# Fitting a nanobody to an exposed, partly acidic sheet

An exposed β-sheet poses an awkward chemical problem: a binder must cover nonpolar patches while satisfying the charges and backbone groups around them. On this target, a phage ABA sandwich domain-containing protein from the Bacillus cereus group, the site mixed isoleucine and aromatic side chains with glycines, carboxylates and lysines.

Target sequence: MTNREIDNLVAEKILEWDEKDFAMMALLTGTNPDFSPSTRMQDAELIKIKLSDNFTFELNTKGKDKEAIFWSKDTETGFGGSDETEAMAICLAGLKAVGTDLSEVA

Starting nanobody: QVQLVESGGGLVRPGGSLRLSCAASGSLFSNTIMGWYRQAPGKQRELVARISSGGNTRYADSVKGRFTISRDNAKNAVYLQMNSLKPEDTAVYYCNAFDVDGPHPRYWGQGTQVTVSS

This is the structural model for those sequences.
Amino acid sequence: MTNREIDNLVAEKILEWDEKDFAMMALLTGTNPDFSPSTRMQDAELIKIKLSDNFTFELNTKGKDKEAIFWSKDTETGFGGSDETEAMAICLAGLKAVGTDLSEVA
Amino acid sequence: QVQLVESGGGLVRPGGSLRLSCAASGSLFSNTIMGWYRQAPGKQRELVARISSGGNTRYADSVKGRFTISRDNAKNAVYLQMNSLKPEDTAVYYCNAFDVDGPHPRYWGQGTQVTVSS
Repeated sequence: MTNREIDNLVAEKILEWDEKDFAMMALLTGTNPDFSPSTRMQDAELIKIKLSDNFTFELNTKGKDKEAIFWSKDTETGFGGSDETEAMAICLAGLKAVGTDLSEVA
Repeated sequence: QVQLVESGGGLVRPGGSLRLSCAASGSLFSNTIMGWYRQAPGKQRELVARISSGGNTRYADSVKGRFTISRDNAKNAVYLQMNSLKPEDTAVYYCNAFDVDGPHPRYWGQGTQVTVSS
């Protein structure tokens, strides 16, 4: 998957944006601004905020890689993802936590 | 399938030490978190400590400074050094492995009893 494809999945599956939400974001920023949680940490932080009611967040480092995990508060089930960047790792972990099938990235 | 086998439990007096070991048989995924959970009678299972394949650690507040988790990636083994043991540490201790990148399989050991009593 490309970064754009990940960004669109995050907006749709985690933040639950519909077509109006995408249009409103473009209007409020005044240019063709990207919502880019796969590359921009300020956007990836929205994932952590959205999921914080039901999950705790953990970040680990392994060499050059970041390992993000969302731990379910109820079941202690972990949903993880890793990437060289923290932002992408958060996206991957978040998409798994909400039940998005990422089989081609596994 | 992966099987986790714990060892090292037993009876110890308050203030004593024990070292728990857990070894995986079979293939683990390359990016795992391994750790220890415990369950005392009448209580829910709780995290004690976990360690990533990169060596990053997390501890429950109740064991910080007394317990140390470590791992040997070549042996697929994880260890828990328990010092300054208290009666409140009495529980069945379970080894756990979690695949960070996979479709969320969690593997559990059968448990080893730790009893801290005078």

All structures and binding outcomes here came from computation, not measurement. Numbering runs sequentially along each chain rather than following an antibody scheme. Every edit was in the binder, and each variant was compared with its parent, the best design so far.

## 1. p.Asn56Gln

In CDR2, Asn56 lay against target Asn60 and hydrogen-bonded to the target backbone at Thr61. Predicted affinity held about level, so the parent stayed. The longer amide made the same contacts.

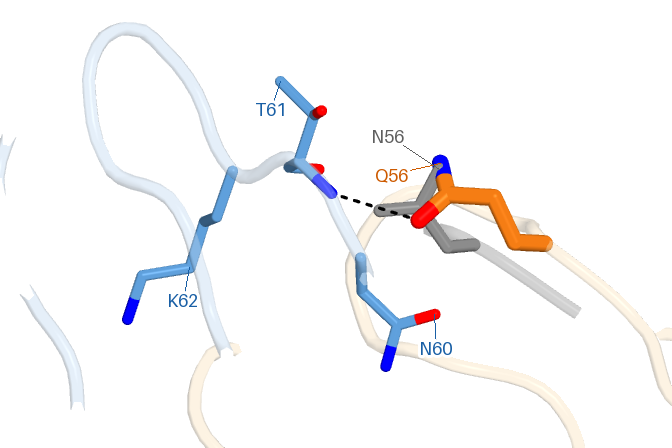
The p.Asn56Gln edit near target Asn60, Thr61 and Lys62, with the old side chain gray, the new orange and target residues blue. In every panel, a dashed line is a polar contact in that particular model; the text counts only contacts that most of the models share.

## 2. p.Asn56Gln/p.His104Pro/p.Arg106Gln

The same edit joined two in CDR3, where His104 grazed target Gly78 and Phe79, and Arg106 bonded to the target's Glu76 backbone. Predicted affinity rose, and this became the parent. Both glutamines kept their predecessors' bonds, Pro104 brushed Phe79, and binder Val100 and Gly102 gained contacts with target Glu67 and Lys96, respectively. Proline may have steadied the loop, though neither CDR3 edit was isolated.

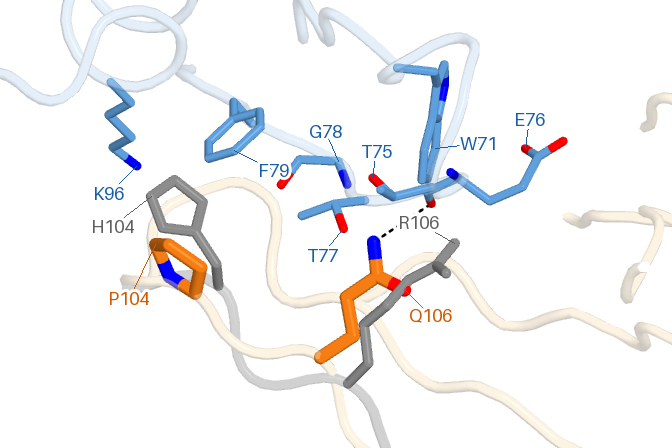
The p.Arg106Gln/p.His104Pro edits near target Glu76, Gly78 and Phe79.

## 3. p.Arg50Leu

Arg50 in CDR2 formed a salt bridge with target Glu58 and leaned on target Trp71. Predicted affinity fell sharply, and no reliable binding geometry emerged. Leucine could offer the carboxylate neither charge nor a hydrogen bond, a plausible cause.

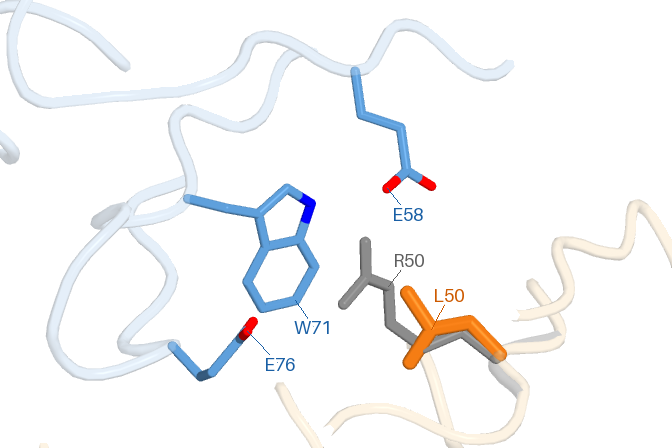
The p.Arg50Leu variant overlaid on the parent's pose, near target Glu58 and Trp71.

## 4. p.Asn31Leu/p.Arg50Ser/p.Val100Thr

Arg50 changed alongside CDR1's Asn31, which touched target Glu67 and bonded to Ser82, and Val100, which covered target Glu67, Gly80 and Gly81. The combination was expected to reduce affinity greatly. Thr100 gained hydrogen bonds to target Lys62 and Glu67, but Ser50 lacked the salt bridge and Leu31 the Ser82 bond. Those losses probably outweighed the gains.

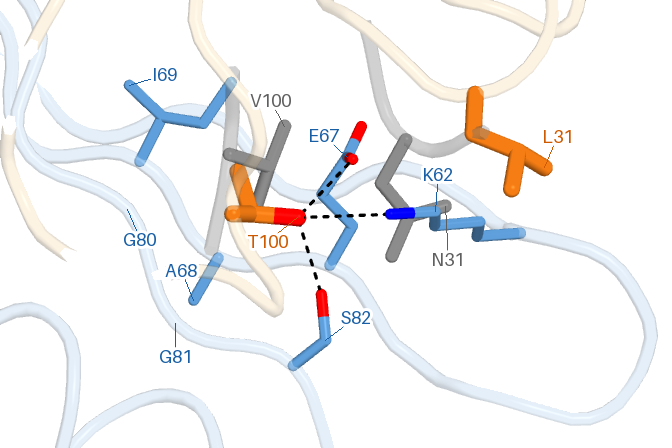
The p.Val100Thr/p.Asn31Leu edits near target Lys62, Glu67 and Ser82.

## 5. p.Ile33Thr/p.Ser53Arg/p.Asp101Tyr

Binder Ile33 rested on target Ile69, Ser53 contacted target Lys62 and Glu67, and Asp101 hydrogen-bonded to target Ser82 and Lys96. A steep fall in predicted affinity followed. Arg53 formed salt bridges with target Asp65 and Glu67, but Thr33 hardly reached Ile69, and Tyr101 merely lay against Ser82. New ion pairs apparently could not offset the lost packing and hydrogen bonds.

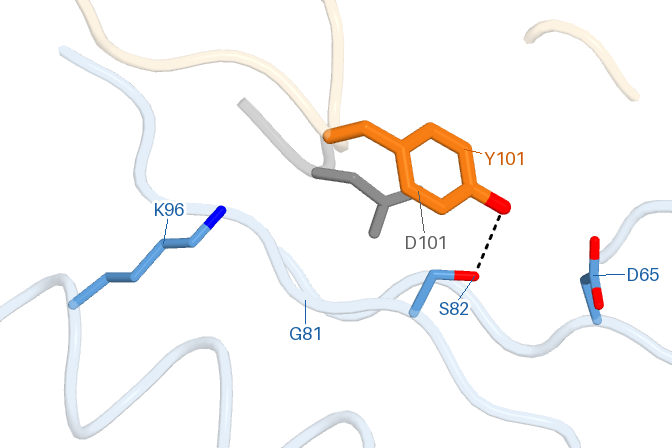
The p.Asp101Tyr edit near target Ser82 and Lys96.

## 6. p.Val100Ile

Val100 sat over target Glu67, Gly80 and Gly81, its backbone bonded to target Lys96. With isoleucine, predicted affinity fell. All these contacts survived and target Ile69 was added, so they did not explain the decline; space may have been tight.

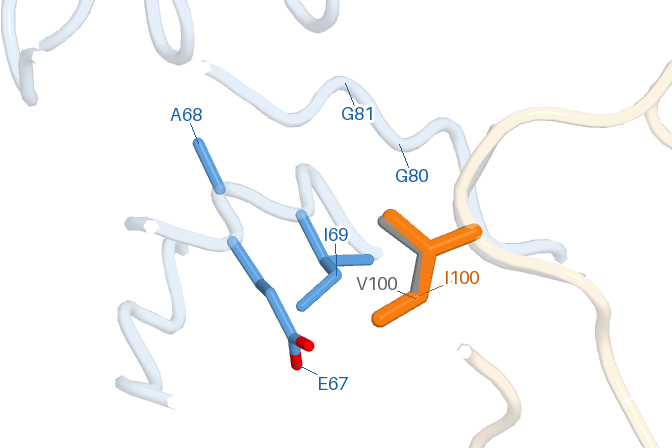
The p.Val100Ile edit near target Glu67, Ile69, Gly80 and Gly81.

## 7. p.Gln56Phe

Gln56 touched target Asn60 and bonded to the Thr61 backbone. Phenylalanine was expected to reduce affinity severely. Its ring only skimmed Asn60 and could not make the hydrogen bond, suggesting that this edge needed a polar partner.

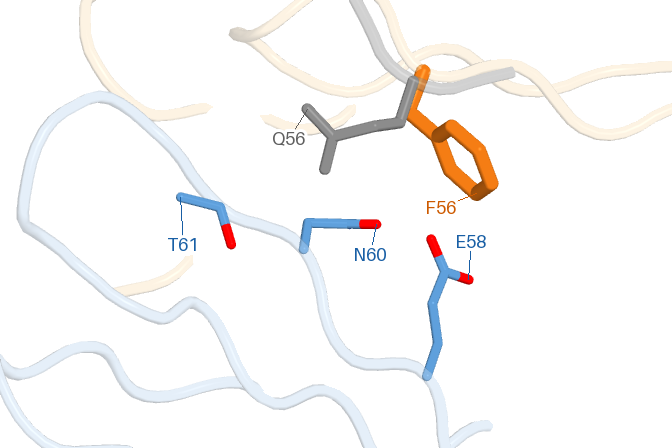
The p.Gln56Phe edit near target Asn60 and Thr61.

## 8. p.Ile33Val/p.Arg50Tyr/p.Ser52Arg

These binder positions met target Ile69, the Glu58 and Trp71 pair, and Asn60, respectively. Predicted affinity fell. Tyr50 hydrogen-bonded to Glu58 and Arg52 formed salt bridges with target Glu58 and Glu67, but Val33 made only glancing contact and binder Gln56 lost its hold. Relocating the positive charge may have compensated only partly.

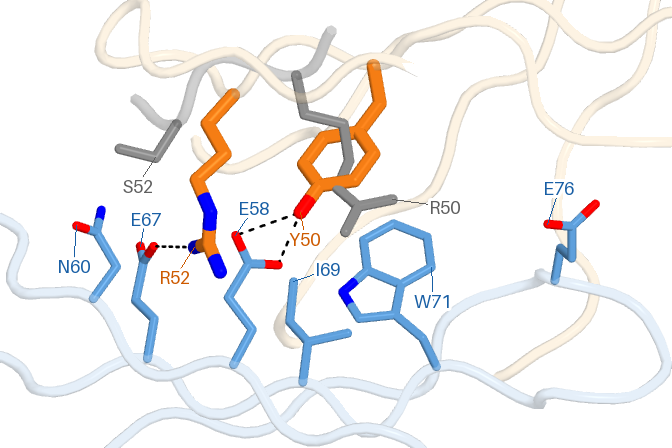
The p.Ser52Arg/p.Arg50Tyr edits near target Glu58, Glu67 and Trp71.

## 9. p.Asn31His/p.Arg50Val/p.Val100Asp

In the parent, Asn31 bonded to target Ser82, Arg50 paired with target Glu58, and Val100 adjoined target Glu67. Predicted affinity fell dramatically, and the complex could not be modelled with confidence. Losing the salt bridge or placing aspartate near Glu67 could each have hurt, while histidine's role remained unresolved.

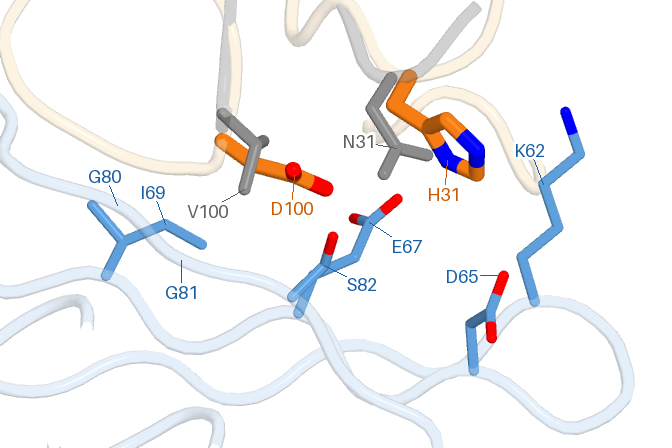
The p.Val100Asp/p.Asn31His edits overlaid on the parent's pose, near target Asp65, Glu67 and Ser82.

## 10. p.Gly54Trp

Gly54 in CDR2 made faint contact with target Thr61 and Lys62. Tryptophan was expected to reduce affinity. It covered target Asn60, Lys62 and Glu67, but binder Ser52 and Gln56 left Asn60, and binder Ile33 left target Ile69. Its bulk seemed to displace existing contacts.

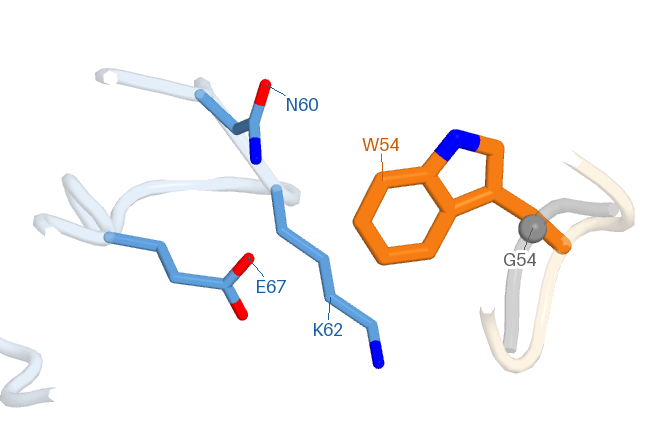
The p.Gly54Trp edit near target Asn60, Lys62 and Glu67, with the parent overlaid on the new pose.

## 11. p.Gly102Tyr/p.Pro104His/p.Gln106Tyr

Along CDR3, Gly102's backbone bonded to target Lys96, Pro104 brushed target Phe79, and Gln106 bonded to the target's Glu76 backbone. This variant's predicted affinity fell. Tyr106 engaged target Thr77 and Gly78, but Tyr102 and His104 found no stable partners, and binder Gln56 disengaged. An altered loop shape may have shifted the binder.

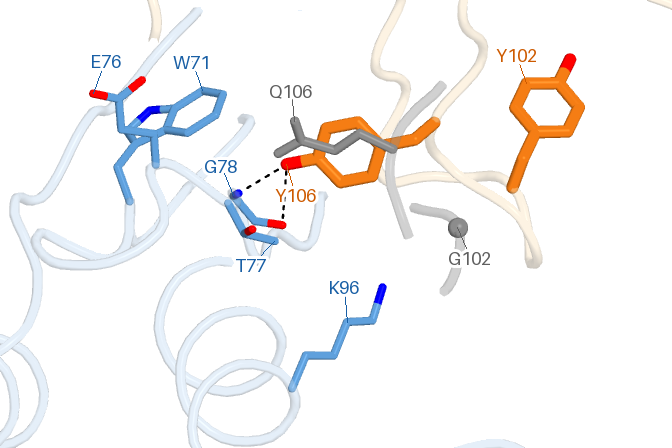
The p.Gln106Tyr/p.Gly102Tyr edits near target Thr77, Gly78 and Lys96.

## 12. p.Gln56Asn/p.Gly102Glu/p.Pro105Val

Gln56 held target Asn60 and Thr61, Gly102 bonded to target Lys96, and Pro105 had no consistent partner. Together the edits were expected to reduce affinity. Asn56 preserved its contacts, Val105 remained unengaged, and Glu102 lost the Lys96 bond despite its complementary charge. Since the amides had been interchangeable earlier, the CDR3 edits were likelier causes.

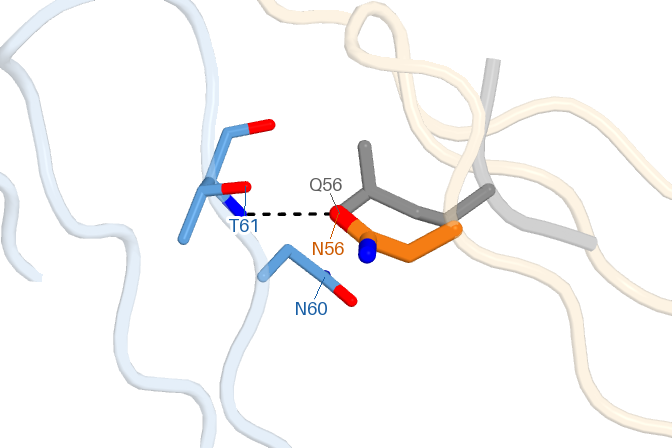
The p.Gln56Asn edit near target Asn60 and Thr61.

## 13. p.Ile33Tyr/p.Gly54Asp/p.Gln106Tyr

Ile33 met target Ile69, Gly54 grazed target Thr61 and Lys62, and Gln106 bonded to the target's Glu76 backbone. Predicted affinity scarcely moved, leaving the parent in place. Tyr33 hydrogen-bonded to target Glu58, Asn60 and Glu67, Asp54 paired with Lys62, and Tyr106 lay along target Thr77 to Phe79. However, binder Arg50 lost its salt bridge, so gains and losses may have cancelled.

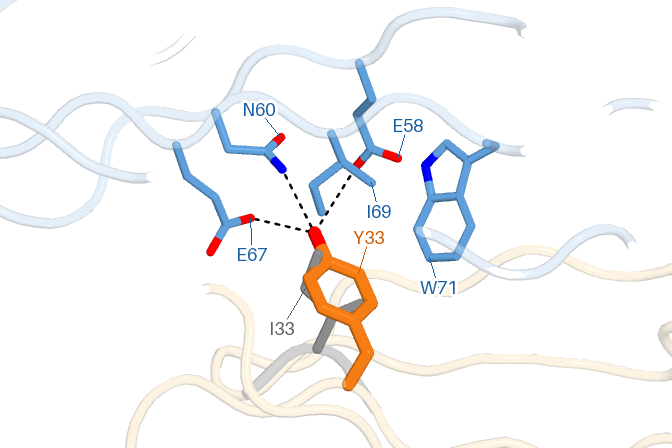
The p.Ile33Tyr edit near target Glu58, Asn60, Glu67 and Ile69.

## 14. p.Phe98Tyr

Phe98 in CDR3 covered target Ile69, Trp71 and Gly78 to Gly80. Adding a hydroxyl left predicted affinity essentially unchanged, and the edit was not kept. Tyrosine bonded to the backbone of both glycines, but binder Asp101 lost its bonds to target Ser82 and Lys96, apparently an even trade.

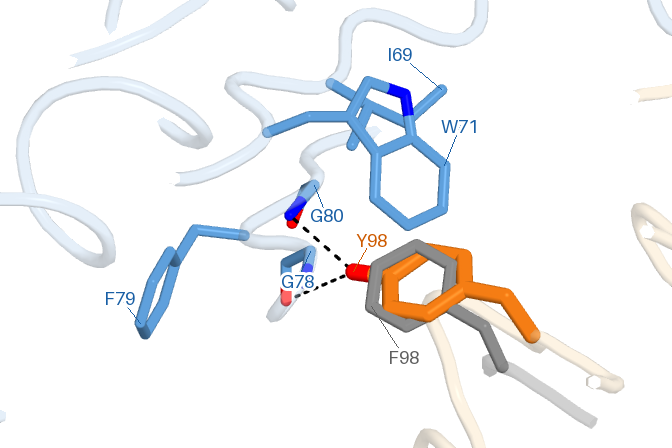
The p.Phe98Tyr edit near target Ile69, Trp71, Gly78 and Gly80.

## 15. p.Gln56Ile

The amide beside target Asn60 and Thr61 gave way to a branched hydrocarbon. Predicted affinity fell a long way. Isoleucine still touched Asn60 but, like phenylalanine, lacked the Thr61 backbone bond, strengthening the inference that this bond mattered.

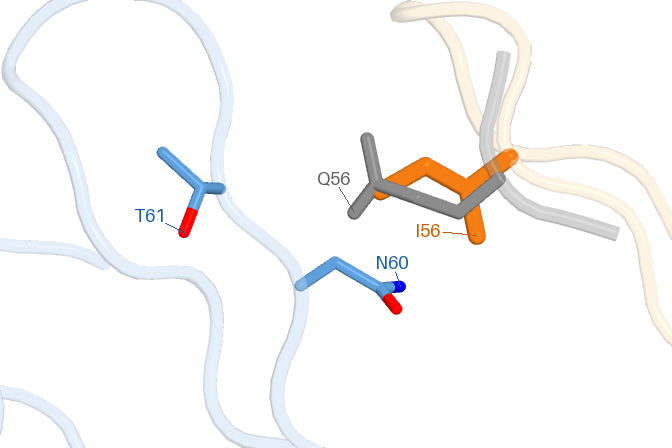
The p.Gln56Ile edit near target Asn60 and Thr61.

## 16. p.Ser52Asp/p.Arg58Tyr/p.Val100Leu

Binder Ser52 touched target Asn60, binder Arg58 grazed target Glu58, and Val100 covered target Glu67, Gly80 and Gly81. A large reduction in affinity was expected, and no convincing pose was found. Making CDR2 more negative beside an acidic surface or crowding position 100 could have been responsible.

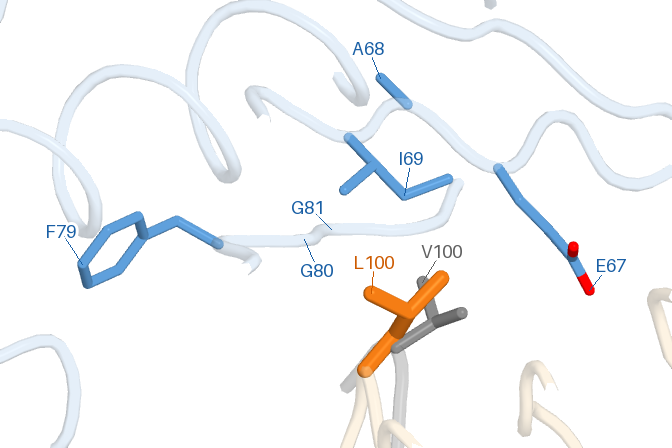
The p.Val100Leu edit overlaid on the parent's pose, near target Glu67, Gly80 and Gly81.

## 17. p.Asn31His

Asn31 lay against target Glu67 and hydrogen-bonded to target Ser82. Histidine alone was expected to enhance affinity greatly, and it was kept. It retained both contacts and also reached target Asp65, touching it and forming a hydrogen bond. Imidazole, able to donate and accept hydrogen bonds, seemed well suited to bridging these polar residues. Variant 9 had therefore probably suffered from its other edits.

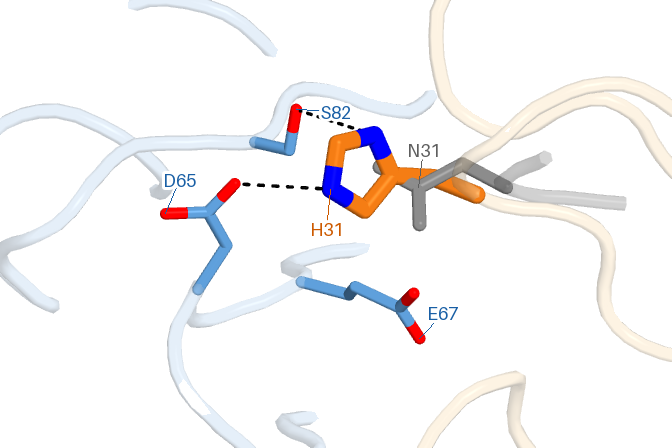
The p.Asn31His edit near target Asp65, Glu67 and Ser82.

## The final design

Variant 17 was the best overall, carrying p.Asn31His/p.Asn56Gln/p.His104Pro/p.Arg106Gln. Its interface was modelled confidently, and its predicted affinity was far above the starting design's.

Final sequence: QVQLVESGGGLVRPGGSLRLSCAASGSLFSHTIMGWYRQAPGKQRELVARISSGGQTRYADSVKGRFTISRDNAKNAVYLQMNSLKPEDTAVYYCNAFDVDGPPPQYWGQGTQVTVSS

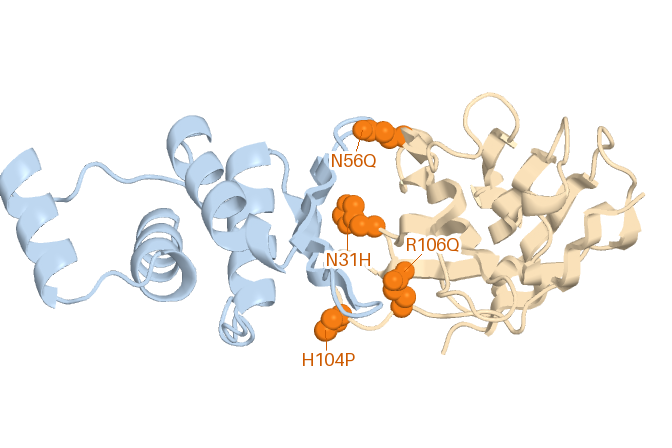
The final complex, with the target pale blue, the binder pale orange and side chains differing from the start as orange spheres.

## What this target wants

The predictions favored a hydrophobic center with well-placed polar contacts around it. At the center, an aromatic ring at binder position 98 covered target Ile69 and Trp71, supported by binder Ile33, while compact Val100 fitted over target Gly80 and Gly81.

Around it, they favored binder His31 between target Asp65 and Ser82, Arg50 opposite target Glu58, and an amide at position 56 for the target's Thr61 backbone. With less direct evidence, they supported binder Asp101 and Gly102 beside target Ser82 and Lys96, and Pro104 with Gln106 along target Glu76 to Phe79.

They disfavored hydrocarbon side chains at binder positions 50 and 56, tryptophan at 54 and enlargement at 100. Extra contacts often brought no predicted gain when existing ones were displaced.